Client: The target is the retrovirus-related pol polyprotein from transposon gypsy of Plakobranchus ocellatus, possibly a single domain: MTLNYFNTEKATTIEVDSSLVGMGASLIQEGRPIAFASKFMTETESRYANIKRELLAVVFALERFHTYVYGKHVTIFSDHKPLENIQYKNLAKAPPRLQRLLLRIQPYNSKQTWKRHDLC

The starting design is an 88-residue minibinder: MDEFAELLREIRRGSPKAMFDIAEALNYVLERGDARAVVELYRILDEYERENPDEDAVLRSAMRVLEIYAANYPEFRRAFRRARRRRR

Backbone model:
């Protein structure tokens, strides 16, 4: 069974999540999980506001899955609704506390969207 | 020497590095597509969640991935749902 092989021609999504202690990211194609990654939050990162921690998780996922997603469109789902409102035409107009993270996202052709959690 | 069994044992111990063991075990499952490993890992994570009440994004993410995986493989779906219901 080799159903989890990455296919460069298929639509690609990433799901991210964060907490005070860590962050998780999954790479998904057509509802099939391909890869998973995790990382500890540093003490400094654990003290970030919720939106900044979720944005950090987006940065983490893109950088960890770089070889899969660089140069192609990827949709990133998170379970933090305010994140989908953080779309800036101009990086210079973004809040200063978020600019460094947004700069690390800029190399990727990505779109952040809110993950629906009512699918229980 | 079963690498997967070692990872599961480390997760059950609840060490501070458990989130890396969880990720490694999950990638093992995704790579091999072994239904028994999927169910076994889910049971272990369920036990871990009960014993570690703090919010844990890695655990939430890993369990969600296993749920998505099981949904794509009907032959494993019933066993996975039965294990989940026993949490009640």

Where does it sit?

Consultant: Binder helices 2 and 4 lie across the target's strands, covering P33, F36 and F40 and reaching the acidic E15 and D17. All structures and outcomes here are computed, with the predicted interface judged in place of any measurement.

Client: In round one, does L26M+I68V hurt binding?

Consultant: Yes, predicted binding falls. Binder position 26, in helix 2, keeps touching target F36. In helix 4, the shorter V68 only grazes target P33, where isoleucine rested, and binder R64 stops packing against target E15. Lost packing may explain it, though neither substitution is isolated.

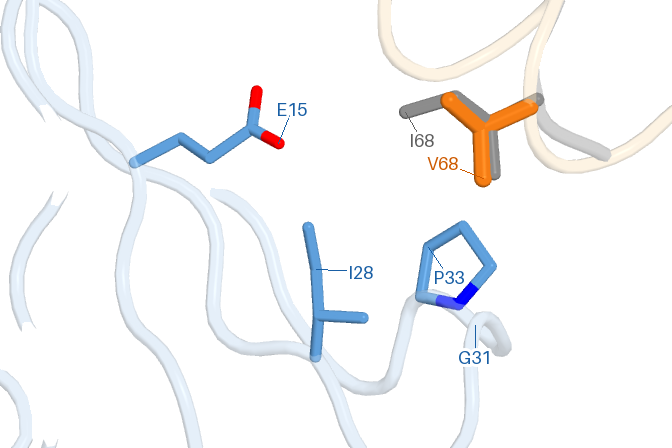
I68V near target I28, G31 and P33, with the old side chain gray, the new orange and target residues blue. In every panel, a dashed line is a polar contact in that particular model; some don't hold up in repeat predictions, and the text doesn't count them.

Client: Does E55R+D56A improve on the incumbent, our best design so far?

Consultant: No, predicted binding declines sharply, with no reliable placement. Both acidic loop residues originally just brush target S19, so direct contacts explain little.

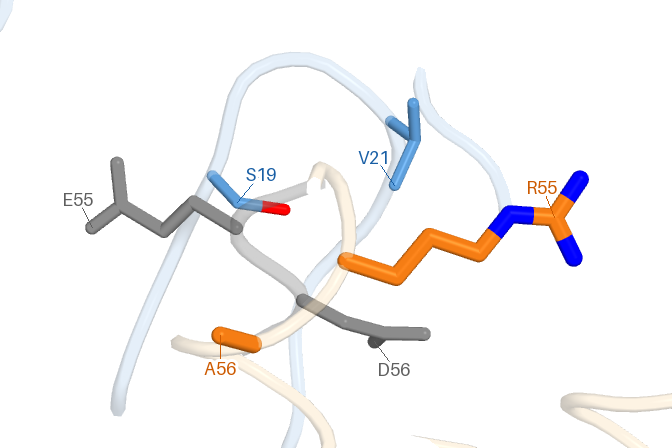
E55R+D56A laid onto the incumbent's pose, beside target S19 and V21.

Client: Claim: the S61M variant and the incumbent bind about equally. True or false?

Consultant: False; it is modelled as far worse and has no dependable pose. The small helix 4 serine fits against target G24 and F36, where methionine probably lacks room.

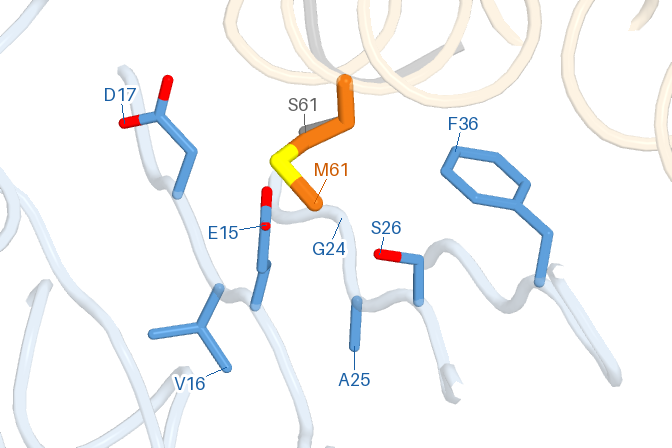
S61M near target G24 and F36.

Client: Rate M19L as positive, negative or null for affinity.

Consultant: Negative, by prediction. The helix 2 methionine touches target V21, G22 and F40, with a backbone hydrogen bond to S38. Leucine keeps only F40, perhaps because its branched chain reaches less far.

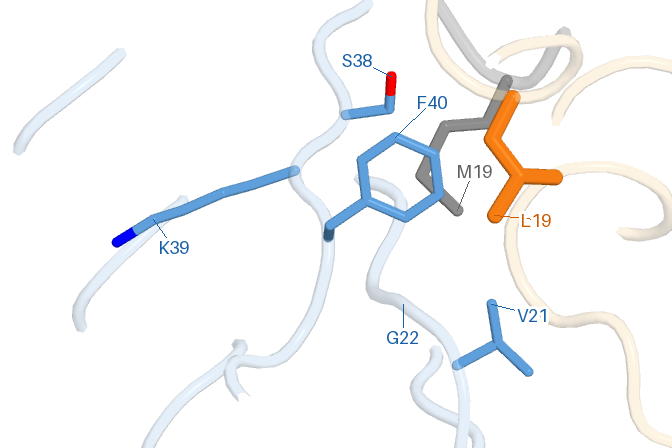
M19L near target V21, G22, S38 and F40.

Client: Does L30H+E55K hurt?

Consultant: Yes, severely in the prediction, which finds no convincing pose. Binder L30, in helix 2, normally lies against target P33 and A35. Polar histidine may suit that patch poorly, but the loop's charge reversal could also contribute.

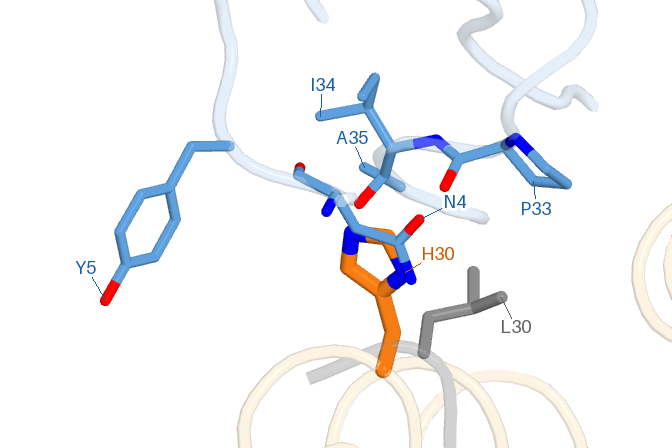
L30H laid onto the incumbent's pose, near target N4, P33 and A35.

Client: Is binding improved with Y73I?

Consultant: No, computed binding is on a par. Neither side chain at this binder loop position contacts the target consistently.

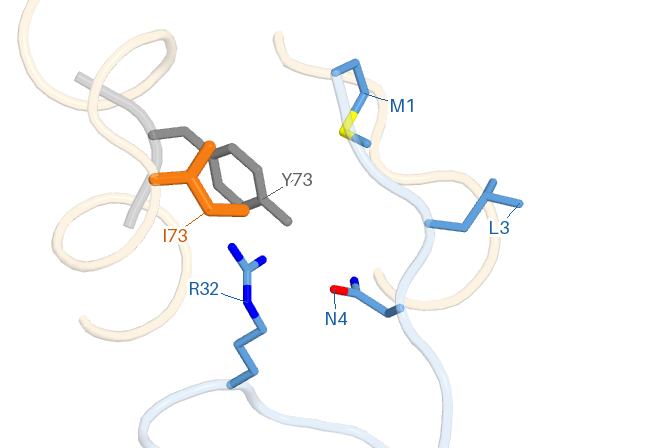
Y73I with target L3, N4 and R32.

Client: True or false: E55F binds about as well as the incumbent.

Consultant: False; it is predicted to bind worse. Phenylalanine packs against target V21 and F40, where glutamate only skimmed S19 and V21. However, binder A57 loses its backbone hydrogen bond to target S19, and binder V58 trades target F36 for G22. The new contact may unsettle its neighbours.

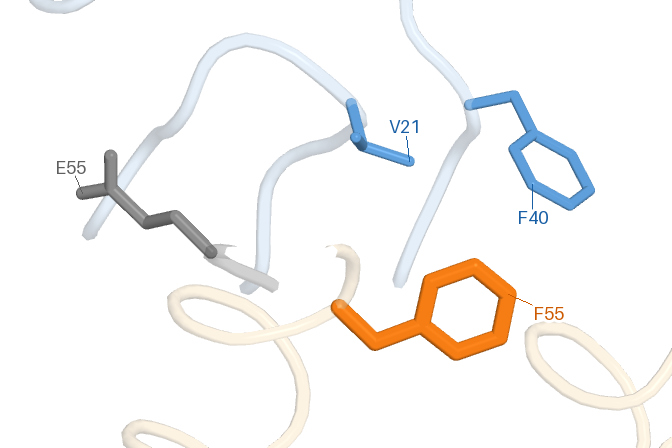
E55F near target V21 and F40, with the old binder laid onto the new pose.

Client: How does M19D+N27L rate?

Consultant: Strongly negative in the model, with the pose left uncertain. Aspartate brings charge to methionine's nonpolar contacts, while leucine cannot make the side-chain hydrogen bond from binder N27, in helix 2, to target F36's backbone. Either could be responsible.

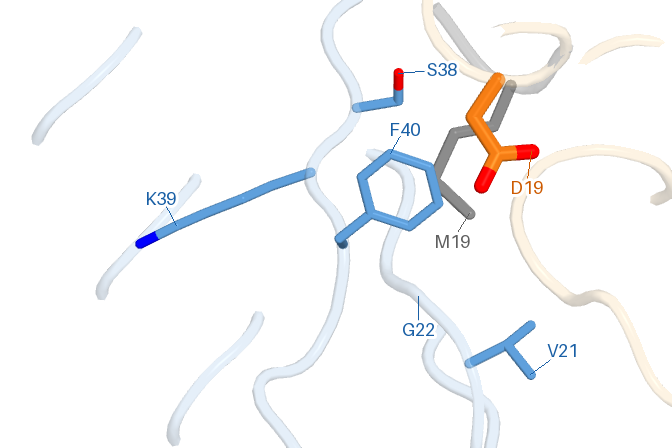
M19D laid onto the incumbent's pose, near target V21, G22 and F40.

Client: Does D56S+V58I harm binding?

Consultant: Yes, the predicted loss is large, and no trustworthy pose emerges. Binder V58, in helix 4, originally meets target F36 and S38, while D56 hardly reaches the target. These contacts don't identify a cause.

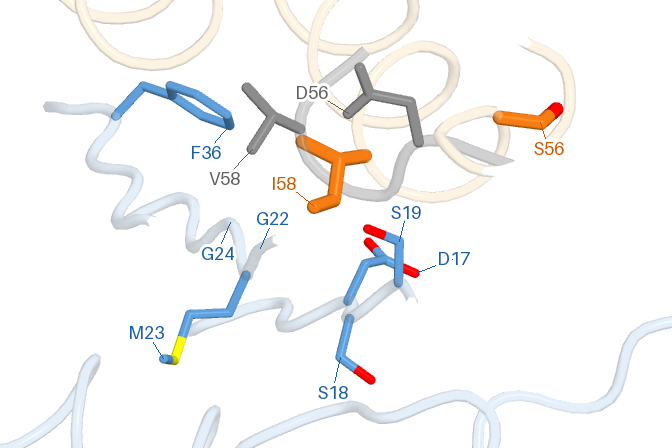
D56S+V58I near target S19, G22 and F36.

Client: Does M19L+L26M beat the incumbent?

Consultant: No, modelled binding declines. Binder M26 holds target F36, and L19 retains F40 and the S38 hydrogen bond but again misses V21 and G22. This resembles M19L alone, although binder V58 picks up target G22.

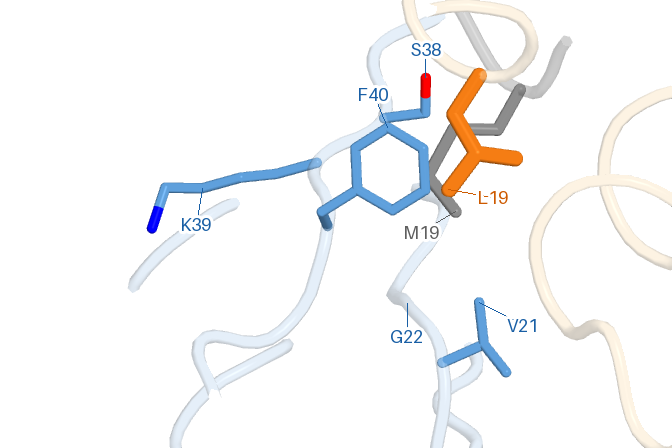
M19L near target V21, G22, S38 and F40.

Client: Claim: A23L+I68H leaves binding about the same.

Consultant: False; it is expected to bind far worse and cannot be placed reliably. Leucine may crowd target F36, which binder A23 touches from helix 2. Histidine may also be a poor substitute for isoleucine against target P33.

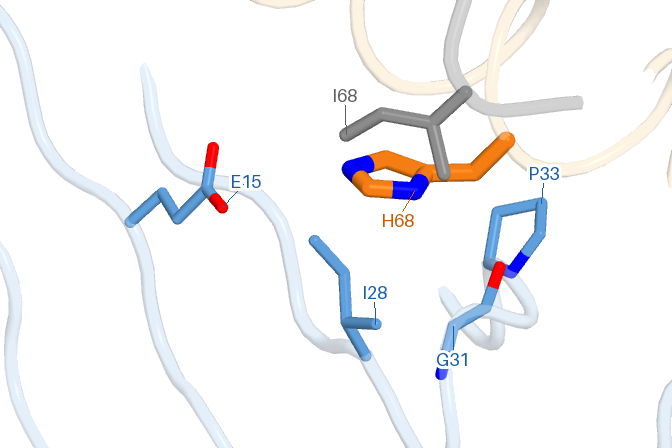
I68H near target I28, G31 and P33.

Client: Is N27Y positive, negative or null?

Consultant: Heavily negative, as predicted, with no settled pose. Asparagine both packs against target F36 and hydrogen-bonds to its backbone. Tyrosine, like leucine earlier, lacks that compact amide, which suggests the bond matters.

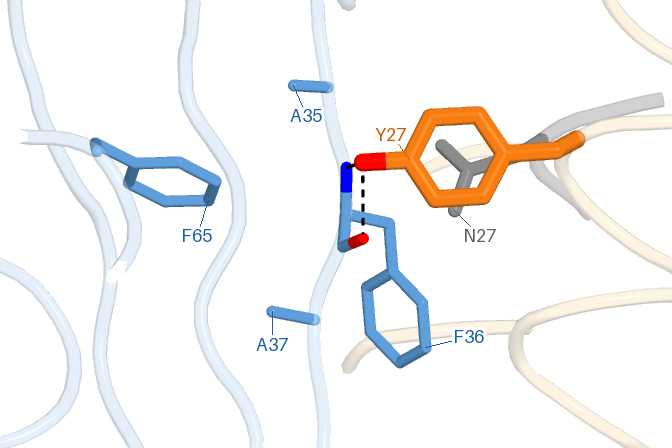
N27Y near target A35, F36 and A37.

Client: Does L26H+D56E hurt?

Consultant: Yes, computed binding drops steeply and the pose becomes unclear. Histidine makes the binder's contact with target F36 more polar. Yet every variant altering D56 has lost its pose, so even this conservative loop substitution remains suspect.

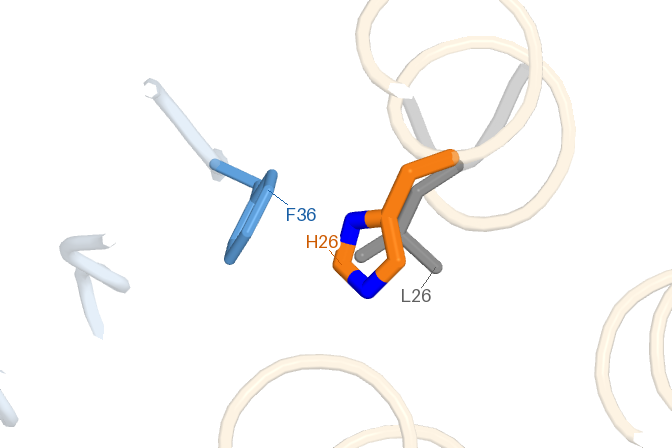
L26H laid onto the incumbent's pose, beside target F36.

Client: Has binding improved with K17E?

Consultant: No, it is predicted to decline. The helix 2 lysine just grazes target F40; glutamate makes no lasting contact, and binder R64 loses its packing against target E15. These small shifts don't clearly explain the decline.

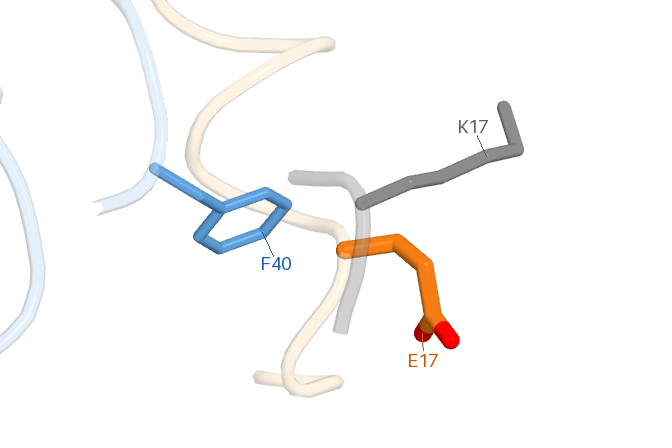
K17E near target F40.

Client: True or false: L26I+I68L and the incumbent bind about equally.

Consultant: False; the variant is predicted to bind better and becomes the incumbent. Binder I26 still meets target F36, and L68 still meets P33. Binder V65 gains target F36, while V58 shifts from F36 to G22. Reshaping these nonpolar side chains may seat the helices better, but the credit belongs to the pair.

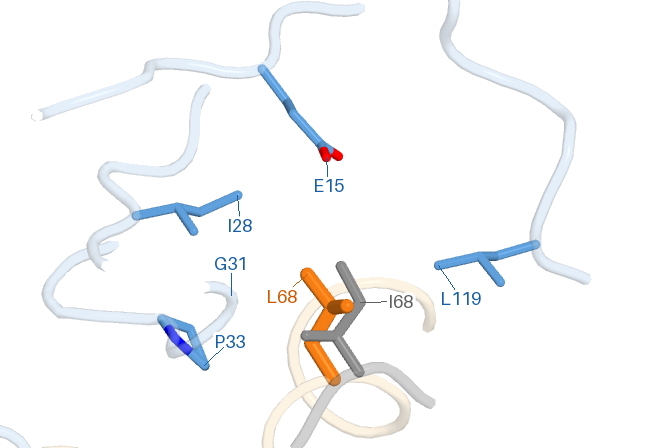
I68L near target I28, G31 and P33.

Client: Rate V58R on top of that incumbent.

Consultant: Positive in the prediction, so it carries forward too. Valine touches target G22, M23 and S38; arginine gives up M23 but extends to K39 and F40. Binder M19 and F20 release target F40, and L68 gains target G31. Arginine's long chain appears to supply packing, with no salt bridge seen.

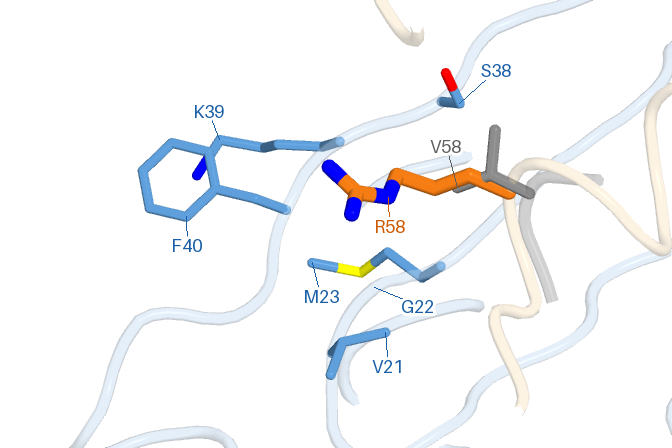
V58R near target G22, S38, K39 and F40.

Client: Which design is best overall?

Consultant: L26I+V58R+I68L, with a confidently modelled interface and far better predicted binding than the start: MDEFAELLREIRRGSPKAMFDIAEAINYVLERGDARAVVELYRILDEYERENPDEDARLRSAMRVLELYAANYPEFRRAFRRARRRRR

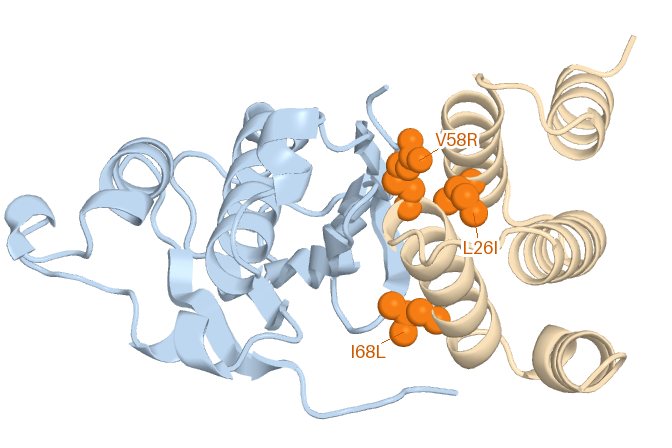
The final complex, target pale blue and binder pale orange, with side chains that differ from the start as orange spheres.

Client: What does this target want from a binder?

Consultant: The predictions favor close packing around target F36, using small residues at binder 23, 61 and 62, aliphatic ones at 26 and 65, and N27 for the backbone hydrogen bond. Target P33 takes nonpolar contacts from binder L30, V65, L68 and Y69. A long arginine at binder 58 suits the stretch from target G22 to F40.

Binder R60 and R64 form salt bridges with target D17 and E15, while binder A57 and N72 hydrogen-bond to target S19 and G31, although no round tests those positions.

The predictions discourage bulk at binder 61, replacing N27, phenylalanine at 55, glutamate at 17 and, before R58 arrives, leucine at 19. Histidine at the nonpolar contacts and changes to D56 also look risky, though that evidence comes only from paired substitutions.